# Designing a minibinder for endoribonuclease YbeY

The target is endoribonuclease YbeY from Gammaproteobacteria.

Target sequence: MELQYASTETGLPTYEDIYAWIDTTFNVLNRQGPRIPPRETGPHPGPNHRDSDIELTVRIVDEEEIVHLNGRYRGREGPTNVLSFPYRISDLPGVNLLGDIVVCASVVKREAGVQHKELHGHWAHMIVHGTLHLLGFDHLSEAQGAQMESLETVVLAHLGFSDPY

Starting binder sequence: MSKKEEEKLVKLFEFIAEEFKELFKYGDLSESERKIIKKFYRKFVRGFIWFFLLNGSDEVFREFLRKYYRQ

Backbone model:
């Protein structure tokens, strides 16, 4: 995992925090077994071991950058909390780049305040959510959304966080 | 950045990326050497792509999304 701090906000999660949240997401999915989507839609590291070749980037930004990316990538105006950029497989043999997660620190902080959530737990939820997107989960339908929210809740519970929903 | 400068940088990226692939395919590399080279390749590819995601033309941005990111 690579972590890029590109924000002026304080109270940002550490590398160790983010690593633990992502690692727990993989461990929960490995215990769920091969019936977990998205074997058809995304890159899958080997499900039976911790793969040190699994690489992703987390970039923590402020509103200006995420507004720019949201506009160019999604065709949407304004800021968002998380954008996920899942990679296509076209790398060196044995290199598994899952993709990039971009998180807007000011949006996360504002949401935690407005929703009366503990800030650290809201960060964990955003990172878990972005990681599941890189793995091919989505919420385009109610059923897919319910599945994704169920996985997020399980991962957060393993991390000691309350149900975010 | 001008279109001509942008084209030169893309060509440089493609040349370097091909050299990594050749080294990995035909090089007599140990497991530790493969691991180190994979790390450099990852940083090189991501650094280059992110430069263009932030600073490149809309055409290059969309090209890199199609080439390196799934929809």
């Amino acid at each position: 995992m690579e972590l890029q701090y590109a924000s002026t906000e304080t109270g940002l999660p550490t590398y160790e925090d983010i690593y633990a949240w992502i690692d727990t997401t993989f461990n929960v999915l490995n215990r769920q077994g091969p019936r977990i989507p998205p074997r058809e839609t995304g890159p899958h590291p080997g499900p039976n071991h911790r793969d040190s070749d699994i690489e992703l980037t987390v970039r923590i930004v402020d509103e200006e950058e995420i507004v720019h990316l949201n506009g160019r990538y999604r065709g949407r105006e304004g800021p968002t909390n998380v954008l996920s950029f899942p990679y296509r497989i076209s790398d060196l043999p044995g290199v598994n780049l899952l993709g990039d997660i971009v998180v807007c620190a000011s949006v996360v902080k504002r949401e935690a305040g407005v929703q009366h959530k503990e800030l650290h737990g809201h960060w964990a939820h955003m990172i878990v959510h972005g990681t599941l997107h890189l793995l091919g989960f989505d919420h385009l339908s109610e059923a897919q959304g319910a599945q994704m929210e169920s996985l997020e809740t399980v991962v957060l519970a393993h991390l000691g966080f309350s149900d975010p929903y | 950045m001008s279109k001509k400068e942008e084209e030169k940088l893309v060509k440089l990226f493609e040349f370097i990326a091909e050299e990594f692939k050749e080294l990995f395919k035909y090089g007599d590399l140990s497991e530790s050497e493969r691991k180190i080279i994979k790390k450099f390749y990852r940083k090189f590819v991501r650094g280059f792509i992110w430069f263009f995601l932030l600073n490149g033309s809309d055409e290059v941005f969309r090209e890199f999304l199609r080439k390196y990111y799934r929809q």

All structures here, and all verdicts on whether a swap strengthens, weakens or preserves binding, are computed rather than measured.

## Step 1: W50M+R70I

The binder's Trp50 rests against target Arg59, Leu69 and Val102 and hydrogen-bonds to Asp100, while its Arg70 touches target Pro86 and Arg88. Should W50M+R70I be considered a gain-of-binding variant?

No, predicted binding is about the same, and the starting design stays. Met50 keeps only target Arg59 and Asp100, without the hydrogen bond, while Ile70 adds target Arg39 and Tyr87. Losses and gains may cancel.

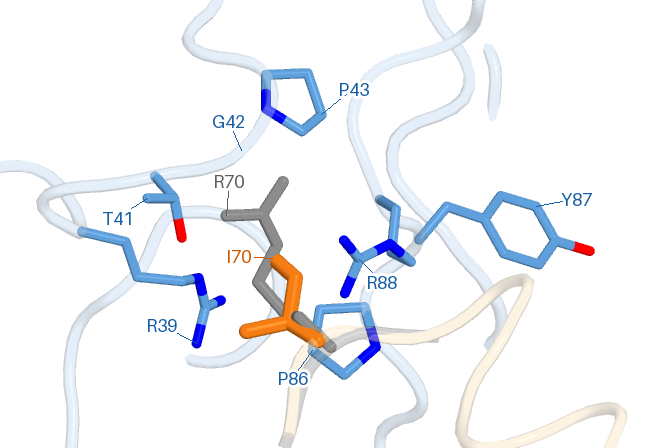
R70I is shown with the old side chain gray, the new one orange, and target residues including Arg39, Pro86 and Arg88 blue. In every panel, a dashed line is a polar contact in that particular model; the text goes by what most predictions agree on, which may be fewer bonds.

## Step 2: K43Y+R46Y

Binder Lys43 grazes target Glu2, and binder Arg46 hydrogen-bonds to target Thr57 and forms a salt bridge with Asp100. Does K43Y+R46Y retain, exceed or fall short of the starting design's binding?

It is predicted to fall short. No reliable bound structure emerges, but tyrosine cannot form a salt bridge, so losing positive charge near these acidic residues may matter.

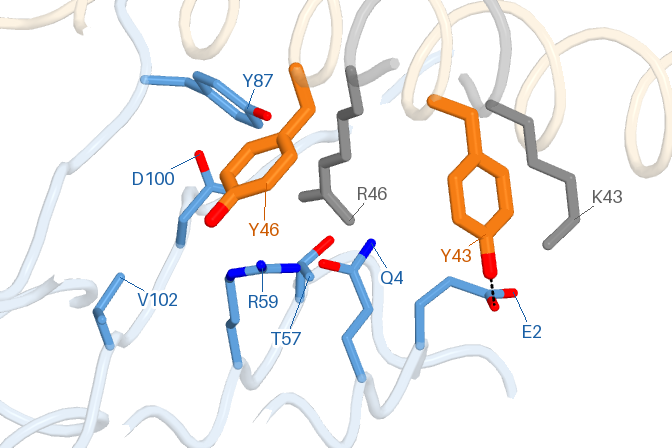
R46Y and K43Y appear with target Glu2, Thr57 and Asp100.

## Step 3: K38L+L53A

Binder Lys38 hydrogen-bonds to the backbone of target Gly94, and the backbone of binder Leu53 bonds to target Arg72. Would K38L+L53A be expected to raise or lower binding?

Lower it, most likely by a lot. The binder's placement becomes uncertain. Leucine lacks lysine's hydrogen-bonding group and alanine offers less nonpolar surface than leucine, so either swap could be responsible.

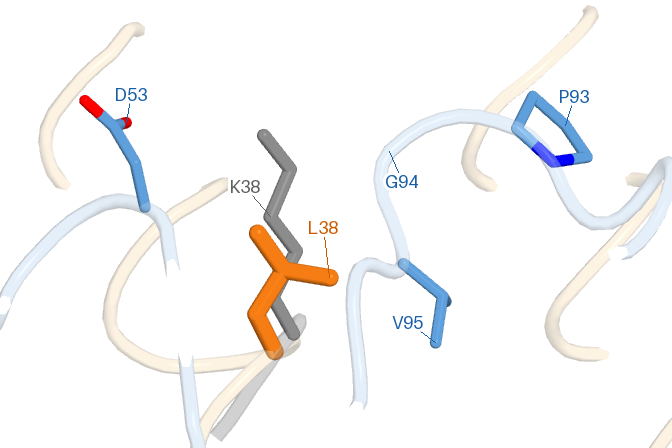
K38L is drawn beside target Pro93, Gly94 and Val95.

## Step 4: F61Q+Y69W+R70L

In the binder, Phe61 lies against target Arg72 and Tyr73, Tyr69 meets target Phe85 through Tyr87 and bonds to Asp100, and Arg70 pairs backbones with target Pro86. Would F61Q+Y69W+R70L help or hurt the interaction?

Hurt, according to the prediction, which gives no dependable pose. Glutamine may give up useful aromatic packing, or tryptophan may be too bulky.

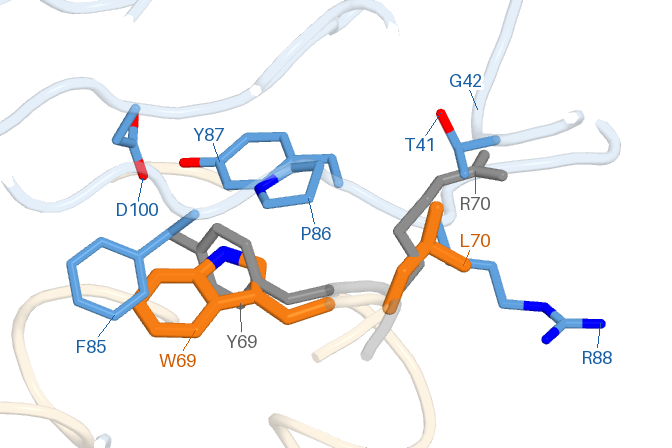
R70L and Y69W are shown with target Phe85, Pro86, Tyr87 and Asp100.

## Step 5: R46S+F61V+R70K

The binder's Arg46 pairs with target Asp100, its Phe61 covers target Arg72 and Tyr73, and its Arg70 touches target Pro86 and Arg88. Is R46S+F61V+R70K a gain-of-binding variant?

No, it loses predicted binding, and its contacts cannot be read with confidence. Lysine preserves the charge at position 70, so the shortened side chains at 46 and 61 seem likelier causes.

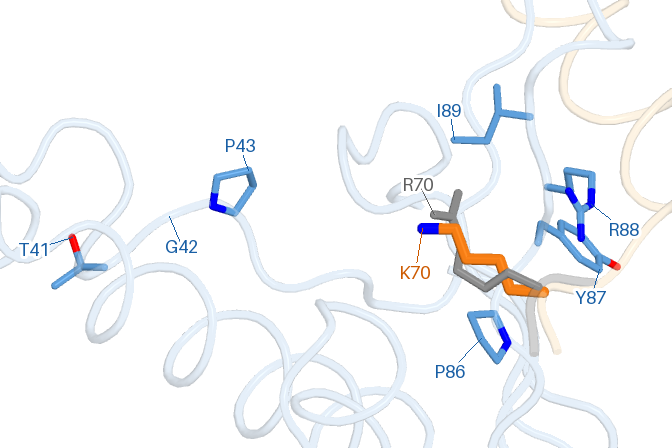
R70K appears near target Pro86, Tyr87 and Arg88.

## Step 6: R46H+W50N+Y69R

Binder Arg46, Trp50 and Tyr69 all converge on target Asp100. Does R46H+W50N+Y69R retain, exceed or fall short of the starting design's binding?

It falls far short in the prediction, with no settled binding mode. Although the new residues are polar, they probably cannot replace the aromatic cover over nearby target Phe85, Tyr87 and Val102.

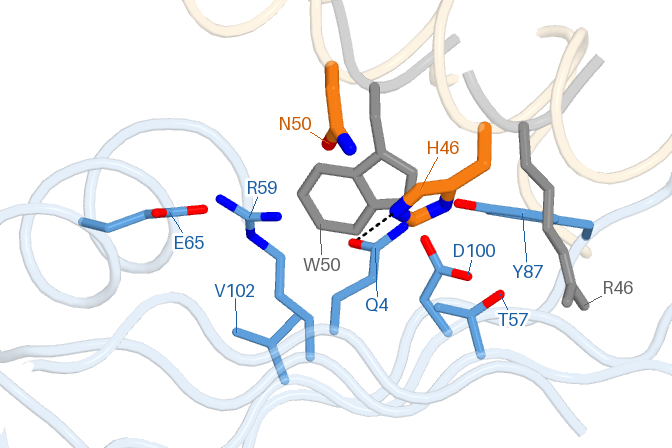
R46H and W50N are drawn with target Thr57, Arg59, Asp100 and Val102.

## Step 7: K35E+L53A+D58A+L65Q

Binder Lys35 has no steady partner. The binder holds target Arg72 through Asp58 and the Leu53 backbone, and its Leu65 touches target Tyr73 and Phe85. Would K35E+L53A+D58A+L65Q raise or lower binding?

It is expected to lower it sharply. No trustworthy complex results, but Ala58 cannot keep the salt bridge to target Arg72, and removing both leucines may weaken the surrounding packing.

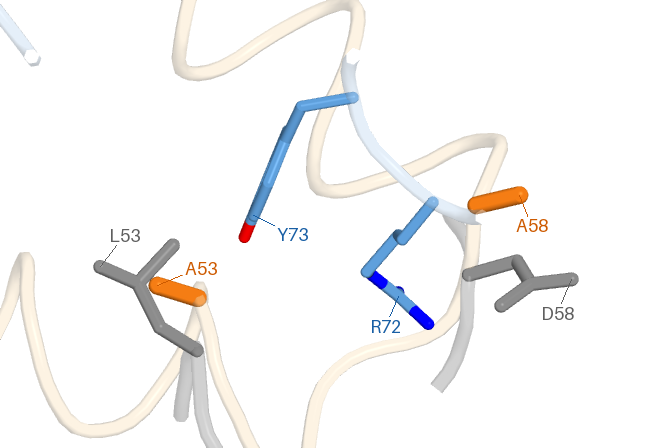
L53A and D58A are shown beside target Arg72 and Tyr73.

## Step 8: F20Q+Y41H+W50H+Y69N

Target Leu92 touches binder Tyr41 and, faintly, binder Phe20, while binder Trp50 and Tyr69 hydrogen-bond to target Asp100. Would F20Q+Y41H+W50H+Y69N help or hurt?

It hurts predicted binding badly, leaving the pose undetermined. Exchanging large aromatic residues for smaller, more polar ones plausibly strips packing from separate parts of the interface at once.

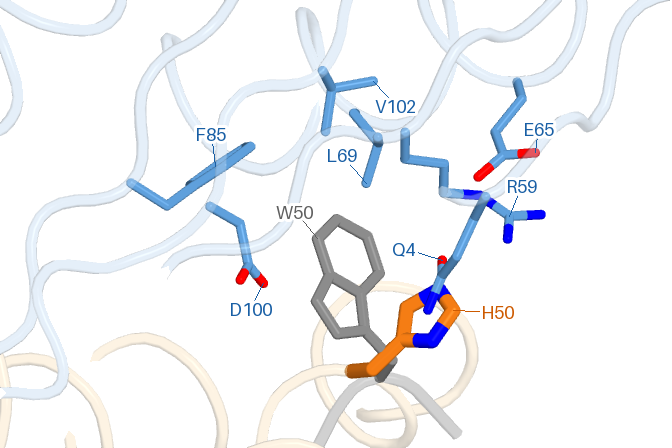
W50H appears among target Arg59, Leu69, Asp100 and Val102.

## Step 9: K21E+S57P

Binder Lys21 leans on target Leu92, and the backbone of binder Ser57 bonds to target Arg72. Should K21E+S57P count as a gain-of-binding variant?

No, computed binding drops, and no clear pose is found. Glutamate might be repelled by target Asp91, or proline might distort the binder loop that receives target Arg72.

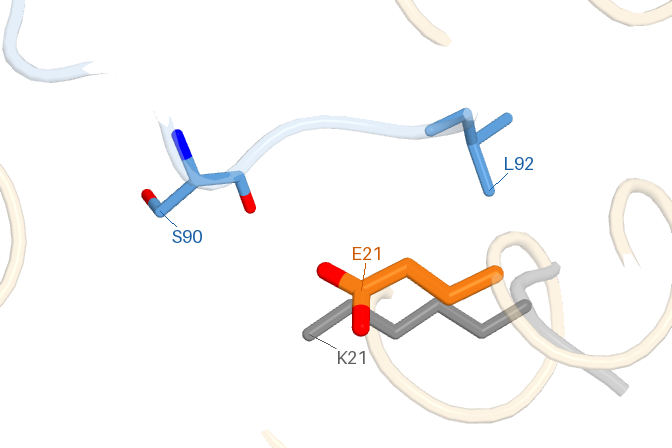
K21E, overlaid on the earlier design's pose, is shown with target Ser90 and Leu92.

## Step 10: K38Q+L54K+L65K+R66E

In the binder, Lys38 bonds to target Gly94, Leu54 touches target Glu65 and Leu69, Leu65 touches target Tyr73 and Phe85, and Arg66 brushes target Arg88. Does K38Q+L54K+L65K+R66E retain, exceed or fall short of the starting design's binding?

It exceeds it in the prediction and becomes the best design so far. Gln38 and Lys65 hydrogen-bond to the backbones of target Pro93 and Tyr73 respectively, and the Glu66 backbone bonds to target Arg88. Together these may outweigh placing Lys54 near the like charge of target Arg59.

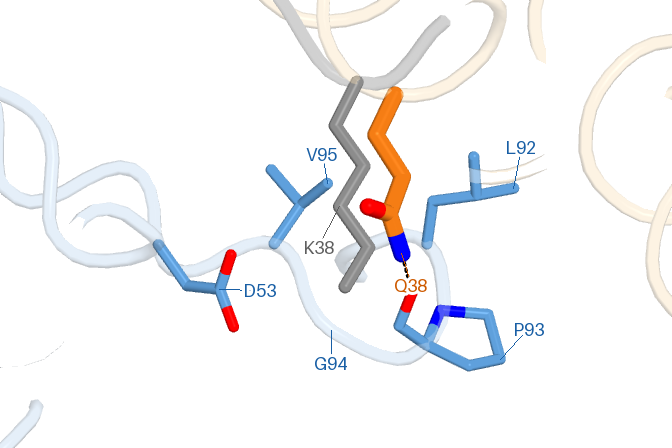
K38Q is drawn with target Pro93, Gly94 and Val95.

## Step 11: I49M+K67Y

Binder Ile49 sits against target Tyr87 and Ile89, and binder Lys67 only skims target Arg88. Relative to the best design so far, would I49M+K67Y raise or lower binding?

It is expected to raise it greatly, and both swaps carry forward. Met49 keeps the same partners, and the Tyr67 backbone bonds to target Arg88. Elsewhere, binder Phe20 settles onto target Leu92 and binder Lys21 bonds to target Ser90. Flexible methionine may let this target loop seat better, though neither swap is tested alone.

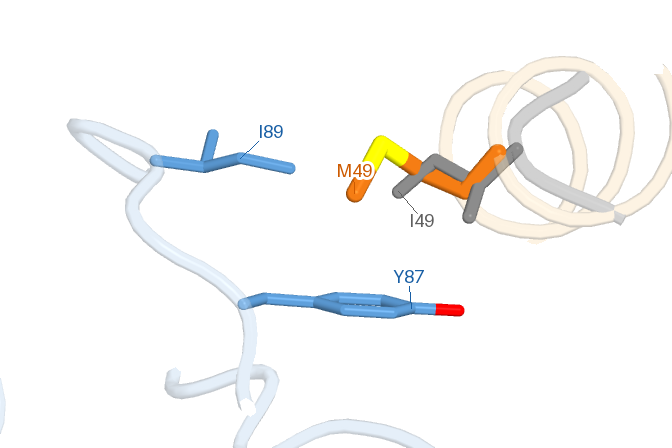
I49M appears beside target Tyr87 and Ile89.

## Step 12: F20V+R42S+F52L+K65R

The binder's Phe20 touches target Leu92, its Arg42 forms a salt bridge with target Glu55, its Phe52 backbone bonds to target Arg72, and its Lys65 bonds to target Tyr73. Would F20V+R42S+F52L+K65R help or hurt?

Neither, really: predicted binding is similar, and the swaps are not kept. Val20 hardly reaches target Leu92, but Ser42 hydrogen-bonds to target Glu55, and Leu52 and Arg65 preserve the old bonds. A new salt bridge from binder Lys21 to target Asp91 may offset the lost packing.

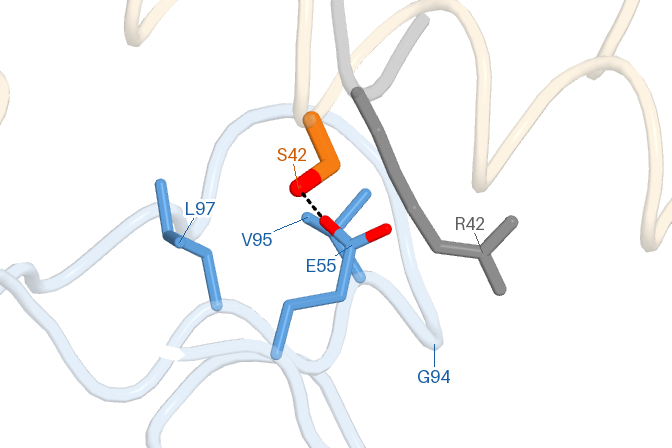
R42S is shown with target Glu55, Gly94, Val95 and Leu97.

## Step 13: F20L+Y41E+Y67E+Y69N

Binder Phe20 and Tyr41 contact target Leu92, with Tyr41 also bonding to target Ser90 and Asp91. The binder's Tyr67 backbone bonds to target Arg88, and its Tyr69 nestles among target Tyr73, Phe85 and Tyr87. Is F20L+Y41E+Y67E+Y69N a gain-of-binding variant?

No, the predicted loss is large, and the new contacts are uncertain. Glu41 would bring negative charge toward target Asp91, and Asn69 probably cannot fill the aromatic site.

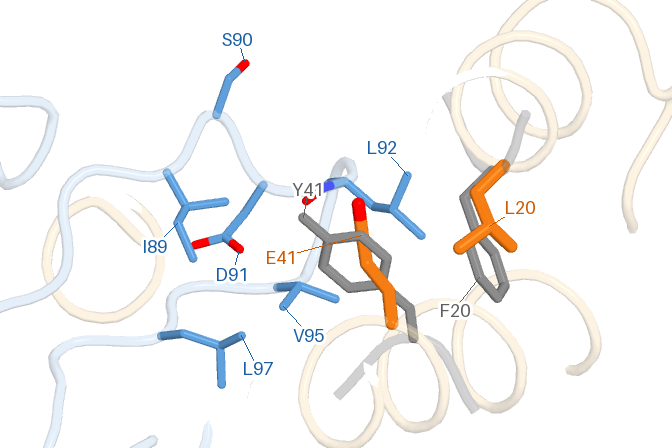
Y41E and F20L, overlaid on the earlier design's pose, appear with target Ser90, Asp91 and Leu92.

## Step 14: F24N+R42Q+F61I+Y69H

Binder Phe24 covers target Leu92 and Pro93, binder Arg42 pairs with target Glu55, and binder Phe61 and Tyr69 both touch target Tyr73. Does F24N+R42Q+F61I+Y69H retain, exceed or fall short of the best design so far?

Its computed binding falls far short, without a convincing pose. Since step 12 tolerates losing Arg42, the changes to aromatic residues are the stronger suspects.

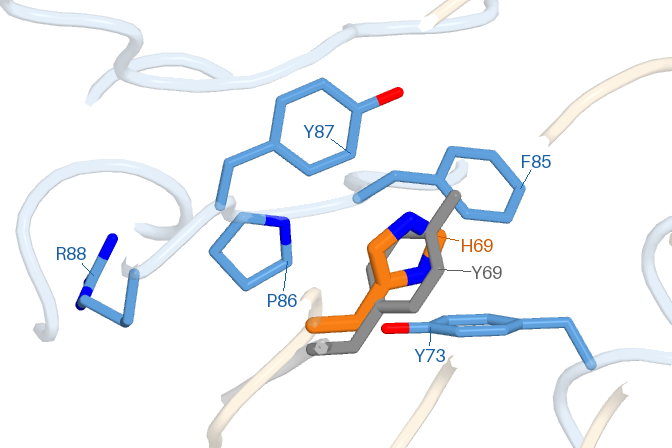
Y69H is drawn among target Tyr73, Phe85 and Tyr87.

## Step 15: K21R+F24L+D58G+Y68W

Binder Lys21 and Phe24 touch target Leu92, binder Asp58 pairs with target Arg72, and binder Tyr68 shares a backbone bond with target Arg88. Would K21R+F24L+D58G+Y68W be expected to raise or lower binding?

Lower it, most likely by a wide margin. Arg21 gains a salt bridge to target Asp91 and Trp68 keeps the backbone bond, but Leu24 makes only glancing contact and Gly58 loses target Arg72. Those losses probably dominate.

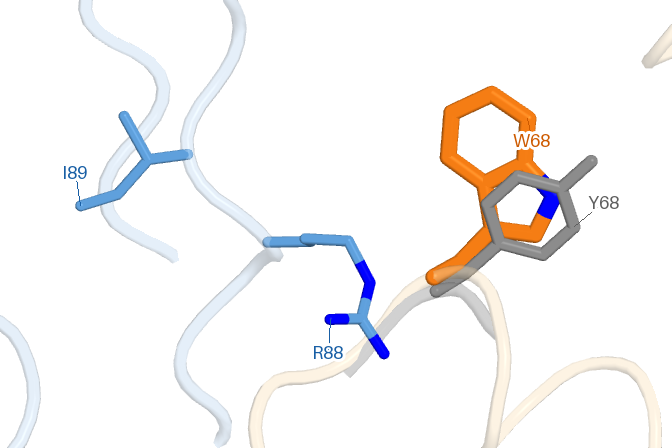
Y68W appears beside target Arg88 and Ile89.

## Step 16: K65H+E66N+Y69F

The binder's Lys65 bonds to the backbone of target Tyr73, its Glu66 backbone bonds to target Arg88, and its Tyr69 contacts target Tyr73, Phe85 and Tyr87. Would K65H+E66N+Y69F help or hurt?

Hurt, and severely, in the prediction. Phe69 keeps the same neighbors, but the hydrogen bonds at 65 and 66 disappear, as does binder Lys21's hold on target Ser90. Lost polar contacts may explain this, though the missing tyrosine hydroxyl could also matter.

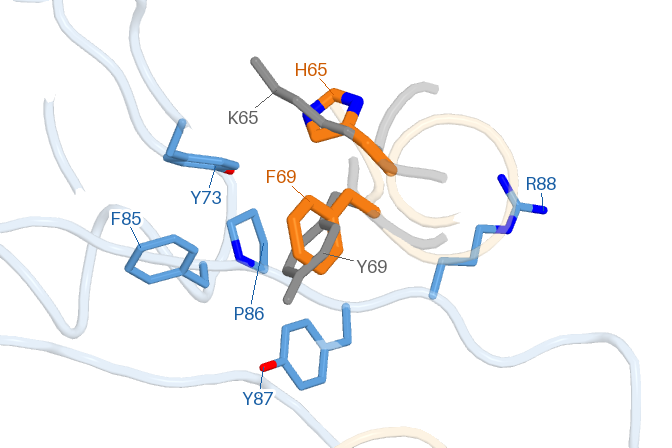
Y69F and K65H are shown with target Tyr73, Phe85 and Tyr87.

## Step 17: E63K+Y67K+R70S

Binder Glu63 has no lasting target contact, and the backbone of binder Tyr67 bonds to target Arg88. Binder Arg70 bonds to the backbones of target Pro86 and Leu134. Should E63K+Y67K+R70S be considered a gain-of-binding variant?

Yes, it gains predicted binding and becomes the best design so far. Ser70 keeps target Pro86 and, through its backbone, bonds to target Tyr73, while Lys63 makes no steady contact and Lys67 scarcely reaches target Arg88. A smaller residue may help the binder's tail settle, and Tyr67 appears dispensable here.

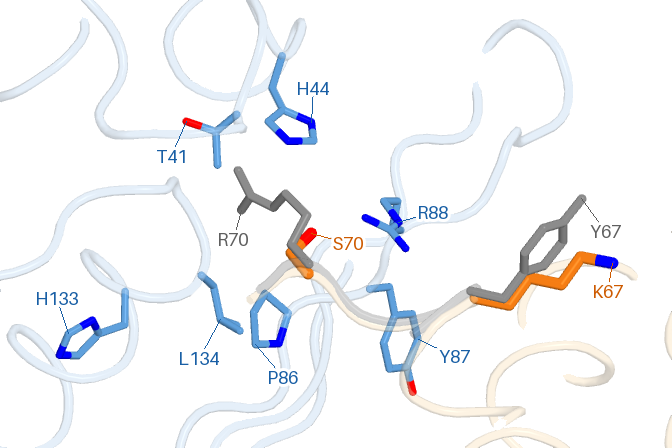
R70S and Y67K are drawn with target Pro86, Arg88 and Leu134.

## Step 18: L53V+S70I

Binder Leu53 now rests on target Leu69 and Phe85, and binder Ser70 bonds to target Tyr73 and Pro86. Does L53V+S70I retain, exceed or fall short of the best design so far?

Its modelled binding falls short. Val53 no longer reaches target Leu69, and Ile70 trades the bond to target Tyr73 for wider packing. Isoleucine is tolerated in step 1, which hints at valine, although giving up serine may also cost something.

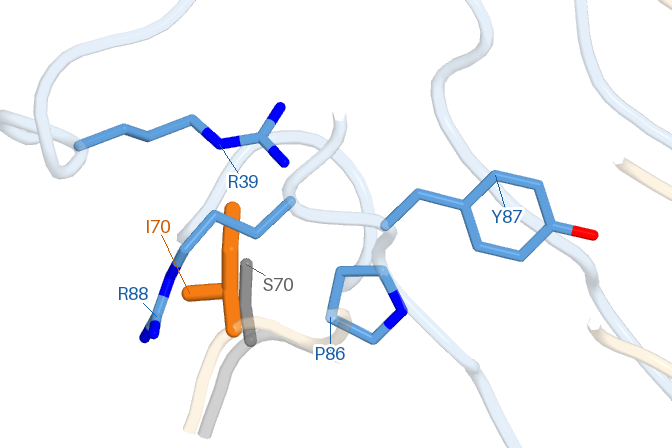
S70I appears with target Arg39, Pro86, Tyr87 and Arg88.

## Step 19: M49K+G56Y

Binder Met49 lies against target Tyr87 and Ile89, and the backbone of binder Gly56 bonds to target Arg72. Would M49K+G56Y raise or lower binding?

It is expected to lower it greatly. Tyr56 keeps the backbone bond, but Lys49 loses target Ile89, and binder Tyr41 loses its bond to target Asp91. A charge probably suits this nonpolar patch poorly, and replacing glycine may also strain the binder's loop.

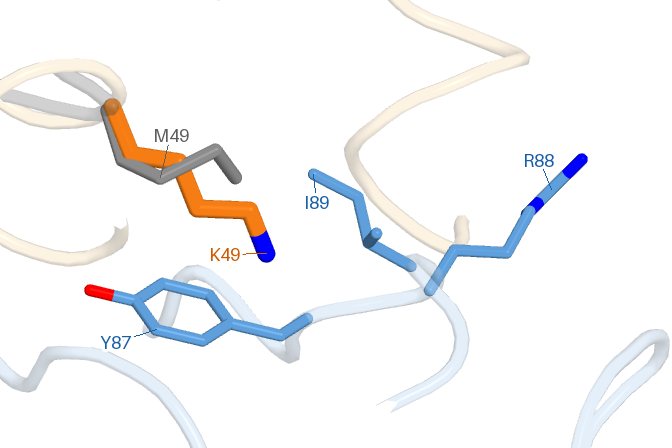
M49K is shown beside target Tyr87, Arg88 and Ile89.

## The final design and what YbeY asks of a binder

The overall best design comes from step 17. It carries K38Q+I49M+L54K+E63K+L65K+R66E+R70S and is predicted to bind far better than the start.

Final sequence: MSKKEEEKLVKLFEFIAEEFKELFKYGDLSESERKIIQKFYRKFVRGFMWFFLKNGSDEVFRKFKEKYYSQ

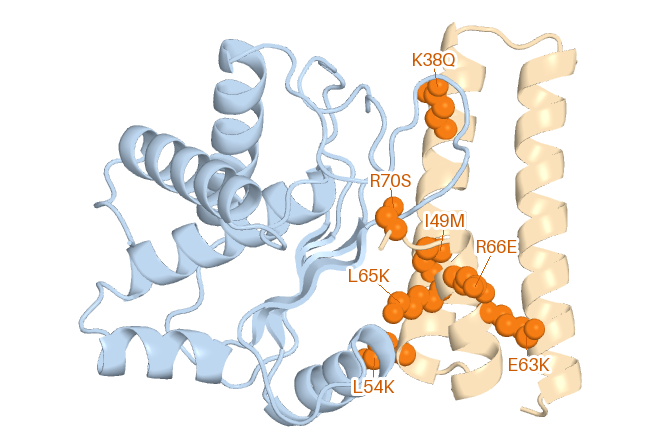
The whole final complex is shown with the target pale blue, the binder pale orange and side chains that differ from the start as orange spheres.

Because every step combines swaps, preferences at single positions are inferences. The predictions favor aromatic binder residues at 24 and 41 around target Leu92, and binder Phe61 and Tyr69 against target Tyr73. They also favor nonpolar reach, with binder Met49 on target Tyr87 and Ile89 and binder Leu53 on target Leu69 and Phe85. Binder position 50, near target Asp100, appears to accept tryptophan or methionine, and every variant replacing binder Arg46 fares worse.

Among polar contacts, the predictions favor holding target Arg72 with binder Asp58 and the nearby backbone. They also favor lysine or arginine at binder position 65 to reach target Tyr73, and a tail with Ser70 whose backbone bonds to target Pro86 and Arg88. Binder positions 20, 42, 52 and 67 show some latitude. The changes to avoid, on these predictions, are shrinking the key aromatic residues or making them more polar, shortening Leu53, removing Asp58 and putting a charge at position 49.